# A nanobody against a helix and loop of a bacterial monooxygenase

The surface this nanobody covers is an alanine-rich face of one helix, with glutamates toward one end and a short loop nearby. It belongs to an antibiotic biosynthesis monooxygenase from Hyphomicrobiales. All the structures and binding effects described here come from prediction, and none has been measured.

Target sequence: MIVEATNYFAKEGLADAVLKQRREASDIRHRLGLAPGLILLKLEGDGPDVRWECRFASREAYEADRAARAASPDFEEARRAMHRLLVKFERHVSMEADAGGHTFQSG

Starting nanobody: EVQLVESGGGLVQPGGSLRLSCVGSGRTSGILFTGWYRQAPGQEPEFLARIFKGGSTDYADSVKGRFTISRDLAKSTVYLQMDYLKPEDTAVYYCNAVDGETPTFAWGQGTQVTVSS

The two are predicted to dock like this:
Amino acid sequence: MIVEATNYFAKEGLADAVLKQRREASDIRHRLGLAPGLILLKLEGDGPDVRWECRFASREAYEADRAARAASPDFEEARRAMHRLLVKFERHVSMEADAGGHTFQSG
Amino acid sequence: EVQLVESGGGLVQPGGSLRLSCVGSGRTSGILFTGWYRQAPGQEPEFLARIFKGGSTDYADSVKGRFTISRDLAKSTVYLQMDYLKPEDTAVYYCNAVDGETPTFAWGQGTQVTVSS
Repeated sequence: MIVEATNYFAKEGLADAVLKQRREASDIRHRLGLAPGLILLKLEGDGPDVRWECRFASREAYEADRAARAASPDFEEARRAMHRLLVKFERHVSMEADAGGHTFQSG
Repeated sequence: EVQLVESGGGLVQPGGSLRLSCVGSGRTSGILFTGWYRQAPGQEPEFLARIFKGGSTDYADSVKGRFTISRDLAKSTVYLQMDYLKPEDTAVYYCNAVDGETPTFAWGQGTQVTVSS
């Protein structure tokens, strides 16, 4: 399981605009037949104002998703519009690890 | 560039079956997936199924168990077998493909499927 995450650090006063722009990007993903992903908002602590995550069953699915969004002029415009709102942007791609073979059922 | 042509649409009674074909031509070696979508009048396109270059498949929940995607690599053709068709399956069906090298989306012209008594 591959997880792609993007962290959006908004310019002062623009966190709501960042959320709106991220929702627009997820709408574009839907029209491309891609999963819209999960949008997370900062509740407390240091960290991004808005975070997006998406899970992929395989590297092949992830690479195909990347190619589909790269082929979309609408998505590219949404990406540029987002970056005008940010002081910082981070992108991470990770492999999901299980938590070590535990369940409460197996008592 | 990749060109895609759909065929196999038509009129079918409820409960019937159809097999759609998507024939690819041109630069097909870079295709990462080929998929099927449908669009009914006044609605947004709906993803149905896709097949990846490595052969794995992905289905929308709305059609899982009734629709099957498959391919014939020698003919550069991807198929959508549609079983137990319902009136709500009436739509224009499109195939598409993503080429990872350019990258580009290619879309077919669509084929009409009408499920009606």

Residues are numbered sequentially along each chain, without an antibody numbering scheme. The target's helical face runs from Glu60 to Ala71, while its Leu32 ends another helix and leads into the loop at Gly33. Alanine and glycine offer little side chain to grip, so a binder has to lie close against them.

Every mutation is in the nanobody. Each design is built on, and compared with, the parent sequence, meaning the best one so far.

Design 1. The mutation p.Phe52Val replaces a CDR2 ring that rests on the target's Glu60, Ala61 and Ala64. Predicted affinity is lower, and the parent sequence stays. No reliable binding pose emerges, perhaps because valine is too short to span this stretch of helix.

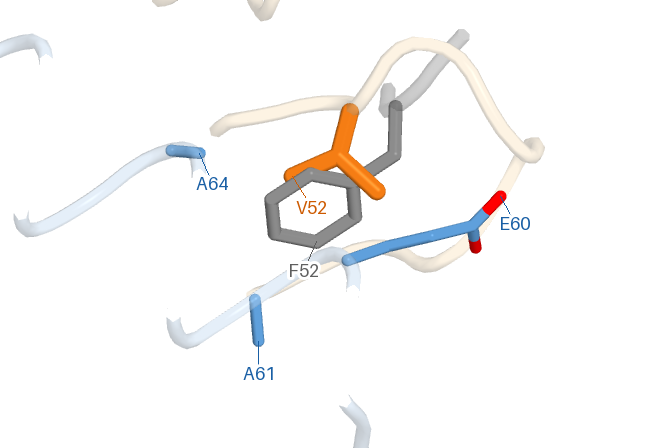
Close-up of p.Phe52Val with target Glu60, Ala61 and Ala64, showing the old side chain in gray, the new one in orange and target residues in blue. Here and below, any dashes link polar atoms that lie close in one sampled model; the text follows the consensus of the predictions, so the two can differ.

Design 2. With p.Phe52Tyr, the same ring over target Glu60, Ala61 and Ala64 acquires a hydroxyl. The calculation favors this design, which becomes the parent sequence. Tyrosine covers the same residues, while the nanobody's Lys53 loses its backbone hydrogen bond to Glu60. Keeping a flat ring probably preserves the fit, but the contacts do not explain the gain.

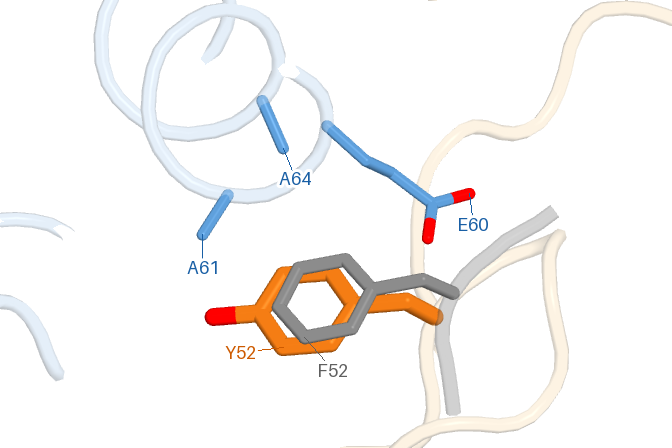
The p.Phe52Tyr mutation beside target Glu60, Ala61 and Ala64.

Design 3. In CDR3, p.Gly100Leu alters a glycine that only grazes target Ala67. The result is a large predicted loss, so glycine remains. The complex cannot be modelled with confidence. There may be no room for a side chain here, or the loop may need a backbone shape that glycine adopts more easily.

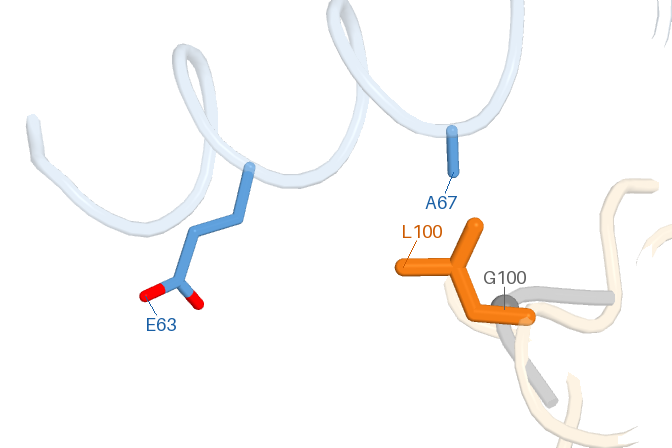
The p.Gly100Leu variant laid over the parent's pose, with target Glu63 and Ala67.

Design 4. The mutation p.Leu32Met changes the nanobody's own Leu32, a CDR1 residue lying against target Ala64. This design is predicted to bind better and takes over as the parent sequence. Methionine keeps Ala64 and also reaches Glu63. Its longer, unbranched chain plausibly follows the helix surface further than leucine can.

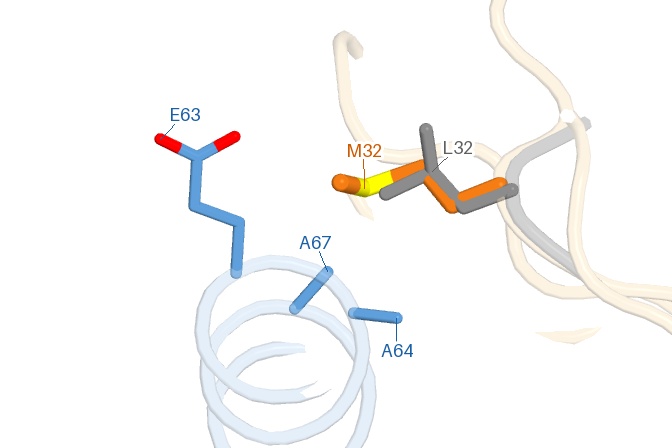
The p.Leu32Met mutation with target Glu63, Ala64 and Ala67.

Design 5. The combination is p.Arg50Tyr/p.Val98Ile/p.Phe105Val. In the parent, Arg50 of CDR2 hydrogen-bonds to the backbone of target Gly33. In CDR3, Val98 meets Ala67 and Ala68, and Phe105 meets the target's Leu32, Ala68 and Ala71. The design is far inferior by the score and is set aside. It yields no dependable pose. Losing the arginine and a large ring together could be costly, but the mutations cannot be judged separately.

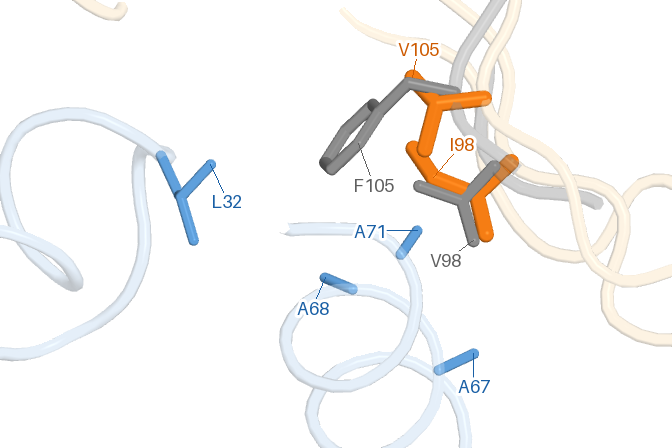
The p.Val98Ile and p.Phe105Val mutations overlaid on the parent's pose, with target Leu32, Ala67, Ala68 and Ala71.

Design 6. Back in CDR1, p.Phe33Leu replaces a ring in contact with target Ala64 and Ala68. The calculation disfavors it, and phenylalanine is kept. Leucine still touches Ala64 but no longer Ala68, suggesting that the smaller side chain covers this shallow surface less well.

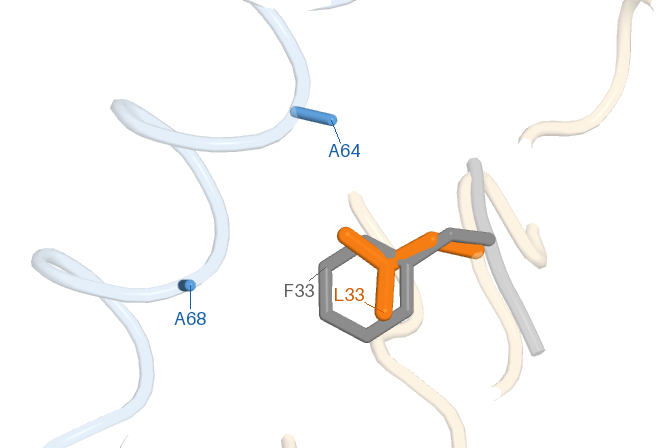
The p.Phe33Leu mutation next to target Ala64 and Ala68.

Design 7. This design carries p.Thr28Ile/p.Gly54Ser/p.Val98Leu. Thr28 in CDR1 has no consistent target contact, Gly54 in CDR2 hydrogen-bonds to target Glu60 through its backbone, and Val98 sits on Ala67 and Ala68. Predicted affinity is much higher, and all three mutations enter the parent sequence. Ile28 makes no lasting contact either. Ser54 keeps the backbone bond and adds a side-chain hydrogen bond to Glu60, while Leu98 extends its packing to Ala64. Elsewhere in the nanobody, Lys53 regains its bond to Glu60 and Phe33 loses touch with Ala68. Fuller packing and added hydrogen bonding may both help, though no single mutation can be credited.

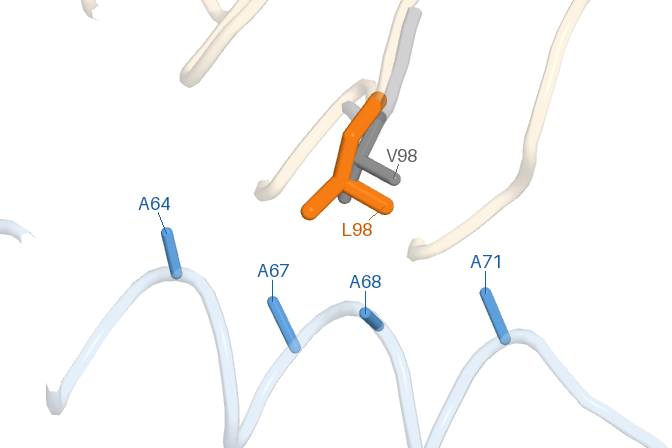
The p.Val98Leu mutation among target Ala64, Ala67, Ala68 and Ala71.

Design 8. The mutation p.Arg50Thr shortens the side chain that hydrogen-bonds to the backbone of target Gly33. The nanobody is predicted to bind much worse, so arginine stays. Threonine makes no stable contact with the target, and Leu98 comes away from Ala64. Arginine's length probably matters because it delivers a hydrogen-bond donor all the way to the loop.

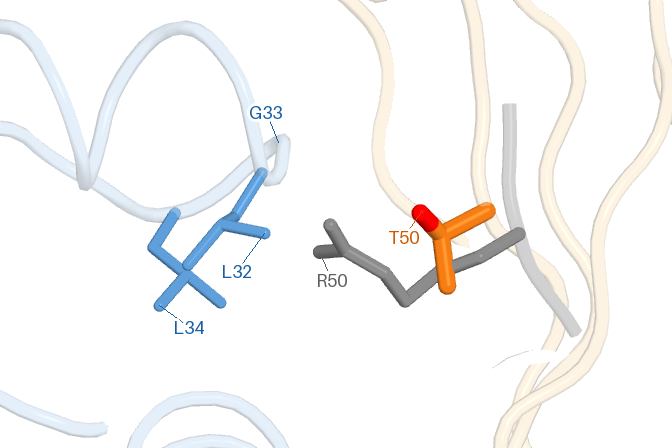
The p.Arg50Thr mutation with target Leu32, Gly33 and Leu34.

Design 9. All of p.Arg50Leu/p.Ser54Ala/p.Ser56Gly falls in CDR2, where Arg50 bonds to target Gly33, Ser54 bonds to Glu60, and Ser56 just brushes Glu60. The outcome is a predicted loss, leaving the parent sequence unchanged. Leu50 only skims Gly33, Ala54 retains just the backbone bond, and Gly56 has no regular contact. The missing side-chain hydrogen bonds are a likely cause, although their shares are unknown.

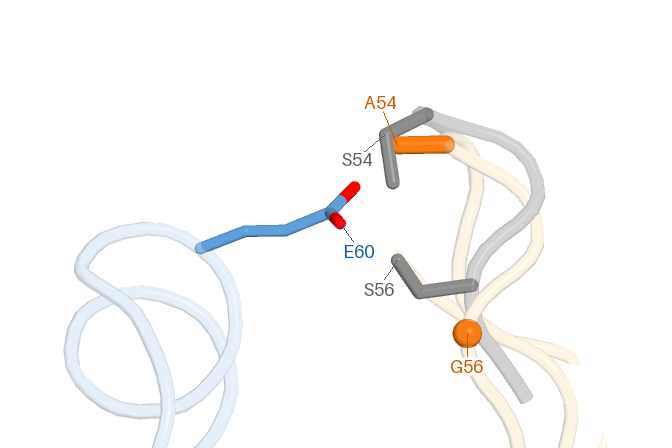
The p.Ser54Ala and p.Ser56Gly mutations near target Glu60.

Design 10. With p.Leu98Tyr, an aromatic ring replaces the leucine lying on target Ala64, Ala67 and Ala68. The calculation strongly disfavors the design, and it is dropped. No trustworthy pose is found. A rigid ring may be too bulky where the nanobody comes this close to the helix.

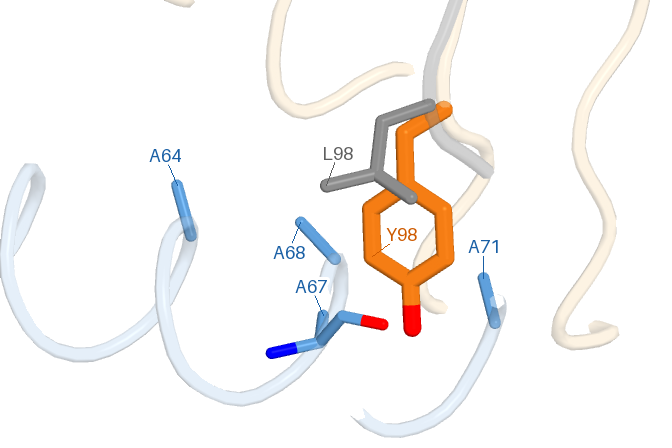
The p.Leu98Tyr variant placed on the parent's pose, with target Ala64, Ala67, Ala68 and Ala71.

Design 11. The mutation p.Pro103Arg changes a CDR3 proline that began on target Ala67 and Ala70 and now sits on Ala70 and Ala71. Predicted affinity is about the same, so the parent sequence stands. Arginine keeps only Ala70, and the nanobody's Lys53 loses its bond to Glu60. These contacts appear to be dispensable here, or to be offset in some unseen way.

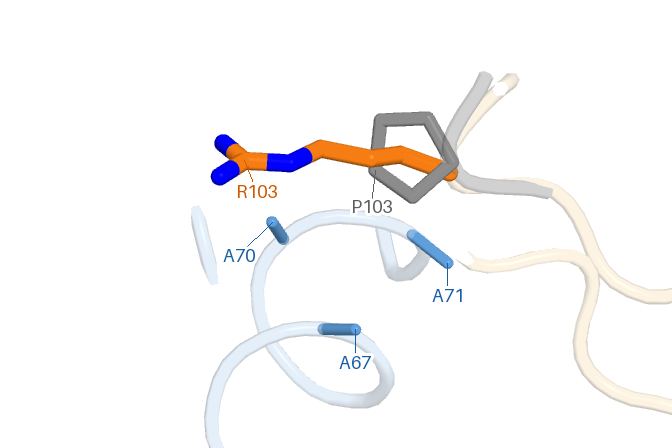
The p.Pro103Arg mutation with target Ala67, Ala70 and Ala71.

Design 12. The same proline, over target Ala70 and Ala71, is replaced in p.Pro103Met. This time there is a large predicted loss, and proline is retained. Methionine contacts Ala67 instead. Leaving Ala70, which both proline and arginine touch, may be part of the reason. Loss of proline's rigidity cannot be the whole story, since arginine is tolerated.

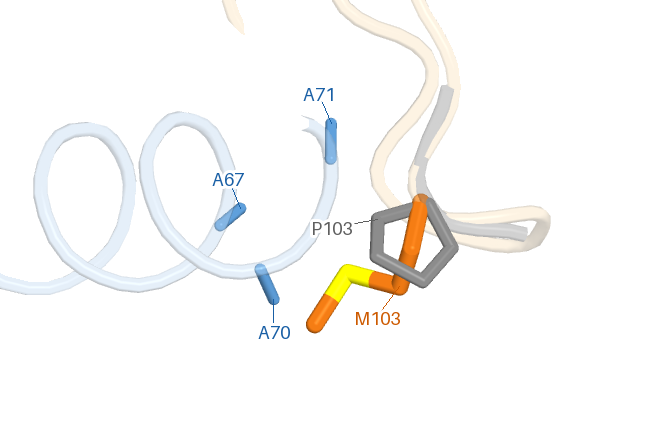
The p.Pro103Met mutation with target Ala67, Ala70 and Ala71.

Design 13. The mutation p.Leu98Phe returns to the leucine on target Ala64, Ala67 and Ala68. By the score it is far inferior, so leucine stays. The ring trades Ala64 for Ala71, and contacts shift across the interface. The nanobody's framework Tyr37 gives up its packing and hydrogen bond with target Leu32 and bonds to the Gly33 backbone instead, while Met32 leaves target Glu63. The nanobody's Phe33 regains Ala68, and its Pro45 backbone bonds to target His30. As with tyrosine, the ring seems too large for the existing fit, and the new contacts apparently fail to compensate.

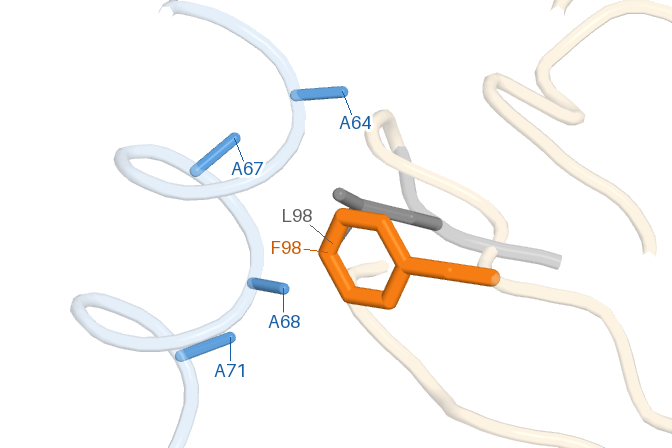
The p.Leu98Phe mutation among target Ala64, Ala67, Ala68 and Ala71.

Design 14. In p.Phe105Leu, the residue changed is the CDR3 ring that bridges the target's Leu32, Ala68 and Ala71. Predicted affinity is much lower, and the parent sequence is kept. Leucine makes only glancing contact with target Leu32 and Ala71, and the nanobody's Lys53 loses its bond to Glu60. Spanning the two helices seems to take more than a hydrophobic side chain of leucine's size.

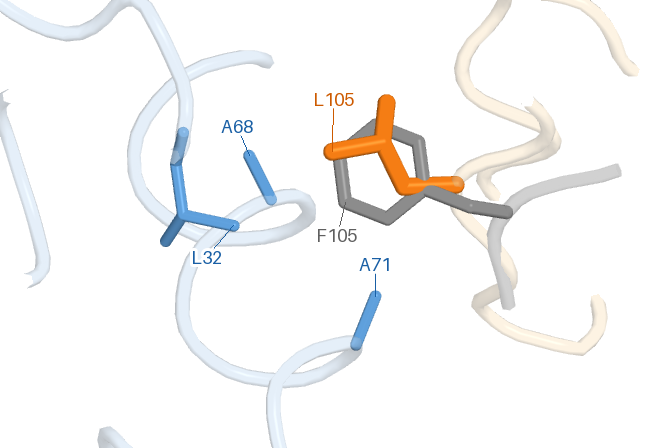
The p.Phe105Leu mutation with target Leu32, Ala68 and Ala71.

Design 15. The set p.Arg50Trp/p.Tyr52Asp/p.Pro103Arg alters the arginine bonded to target Gly33, the tyrosine on Glu60, Ala61 and Ala64, and the proline on Ala70 and Ala71. The design is predicted to bind far worse and goes no further. Its placement on the target is uncertain. Since Arg103 alone makes little difference, suspicion falls on the other mutations, which remove the arginine at the loop and put a negative charge near Glu60.

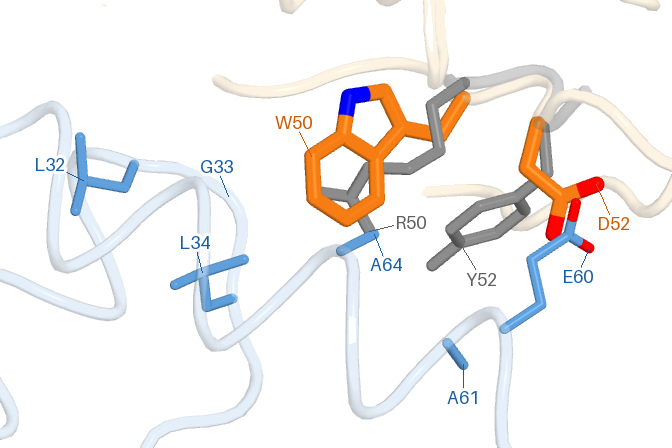
The p.Arg50Trp and p.Tyr52Asp mutations superimposed on the parent's pose, with target Leu32, Gly33, Leu34, Glu60, Ala61 and Ala64.

Design 16. With p.Tyr52Leu, an aliphatic side chain replaces the ring over target Glu60, Ala61 and Ala64. The design is inferior by the score, so tyrosine remains. Leu52 holds on to Glu60 and Ala61, but neither it nor Leu98 now reaches Ala64. Together with the valine result, this suggests that position 52 needs the breadth of an aromatic ring.

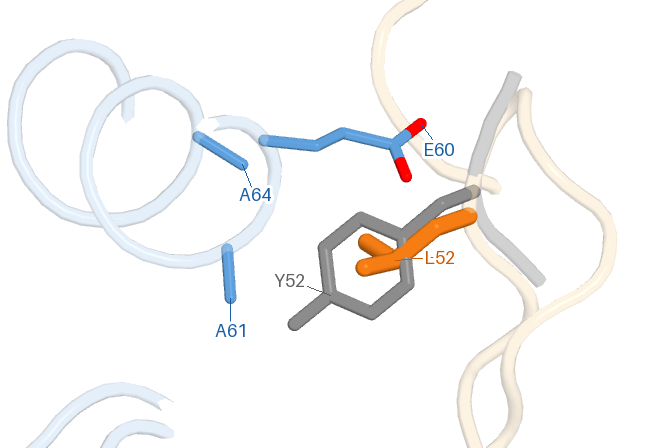
The p.Tyr52Leu mutation beside target Glu60, Ala61 and Ala64.

Design 17. The mutations are p.Met32Arg/p.Arg50Asp/p.Ser56Asn. In the parent, Met32 now lies along target Glu63, Ala64 and Ala67, Arg50 bonds to Gly33, and Ser56 lightly touches Glu60. The calculation heavily disfavors the combination, which is not carried forward. No convincing complex is obtained. Aspartate cannot donate arginine's hydrogen bond, and a charge at position 32 may sit poorly on the alanines, but either explanation is untested alone.

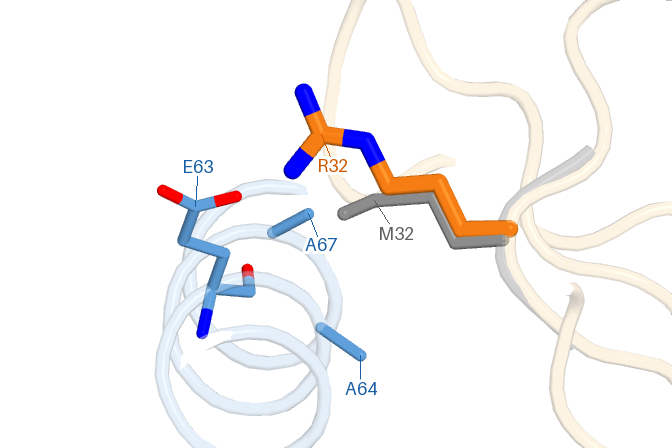
The p.Met32Arg mutation overlaid on the parent's pose, with target Glu63, Ala64 and Ala67.

Design 18. The mutation p.Lys53Arg swaps basic side chains at a CDR2 position whose backbone bonds to target Glu60. Predicted binding is essentially unchanged, and lysine stays. Arginine has only marginal contact with Glu60. The backbone bond has come and gone in earlier designs without tracking the outcome, so it probably contributes little.

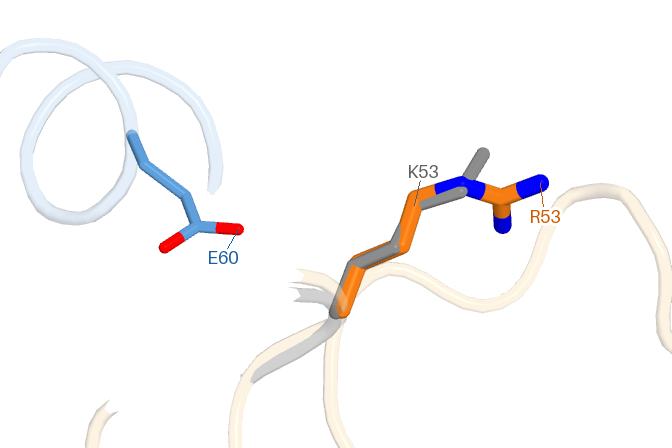
The p.Lys53Arg mutation near target Glu60.

Design 19. In p.Ser54Arg, arginine replaces a serine that bonds to target Glu60 through both backbone and side chain. The design is about level with the parent sequence by the score and does not replace it. Arginine keeps the backbone bond and packs against Glu60, while the nanobody's framework Glu44 gains contact with target Arg31. The added packing may make up for the lost serine bond.

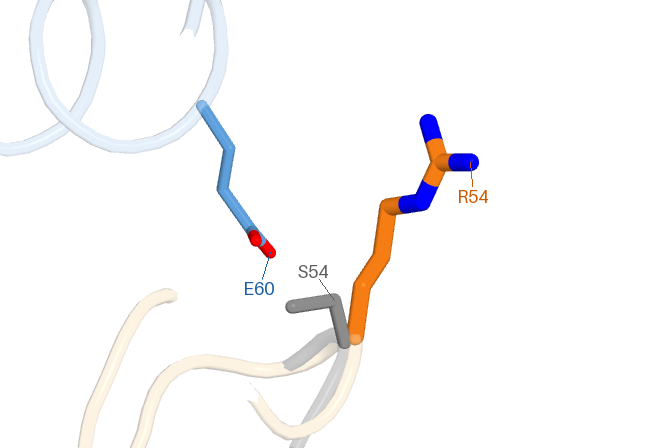
The p.Ser54Arg mutation near target Glu60.

The best sequence overall is design 7, which differs from the start by p.Thr28Ile/p.Leu32Met/p.Phe52Tyr/p.Gly54Ser/p.Val98Leu. It is predicted to bind far better than the starting nanobody, and its interface is modelled with confidence.

Final nanobody: EVQLVESGGGLVQPGGSLRLSCVGSGRISGIMFTGWYRQAPGQEPEFLARIYKSGSTDYADSVKGRFTISRDLAKSTVYLQMDYLKPEDTAVYYCNALDGETPTFAWGQGTQVTVSS

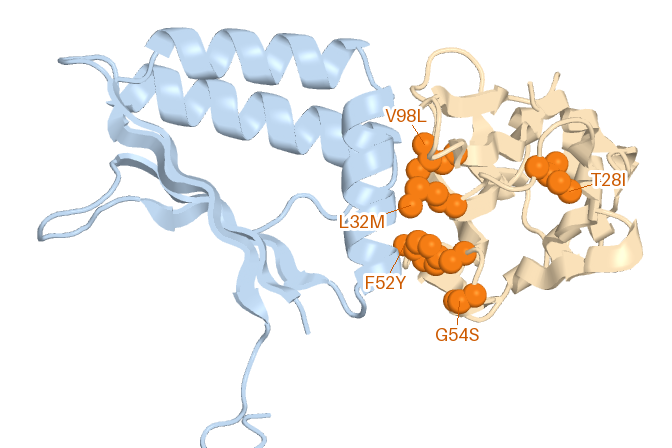
The whole final complex, with the target in pale blue, the nanobody in pale orange and side chains that differ from the start as orange spheres.

Along the target's alanine-rich helix, the predictions favor hydrophobic side chains of carefully matched size. They prefer aromatic rings at nanobody positions 33, 52 and 105, with tyrosine ahead of phenylalanine at 52, and methionine over leucine at 32. Leucine suits position 98, although it arrives alongside other mutations.

At the target's Leu32 and Gly33, the favored design makes hydrogen bonds to the backbone from Tyr37 and Arg50, supported by packing from Tyr37 and Phe47. The two aromatic framework residues are never varied, whereas every design lacking Arg50 is predicted to bind worse. Near target Glu60 there is more freedom: nanobody position 53 accepts lysine or arginine, and 54 accepts serine or arginine. Position 103, over target Ala70, takes proline or arginine.

The predictions argue against shrinking the rings at 33, 52 or 105, replacing Arg50, putting a ring at 98, and introducing leucine at 100 or methionine at 103.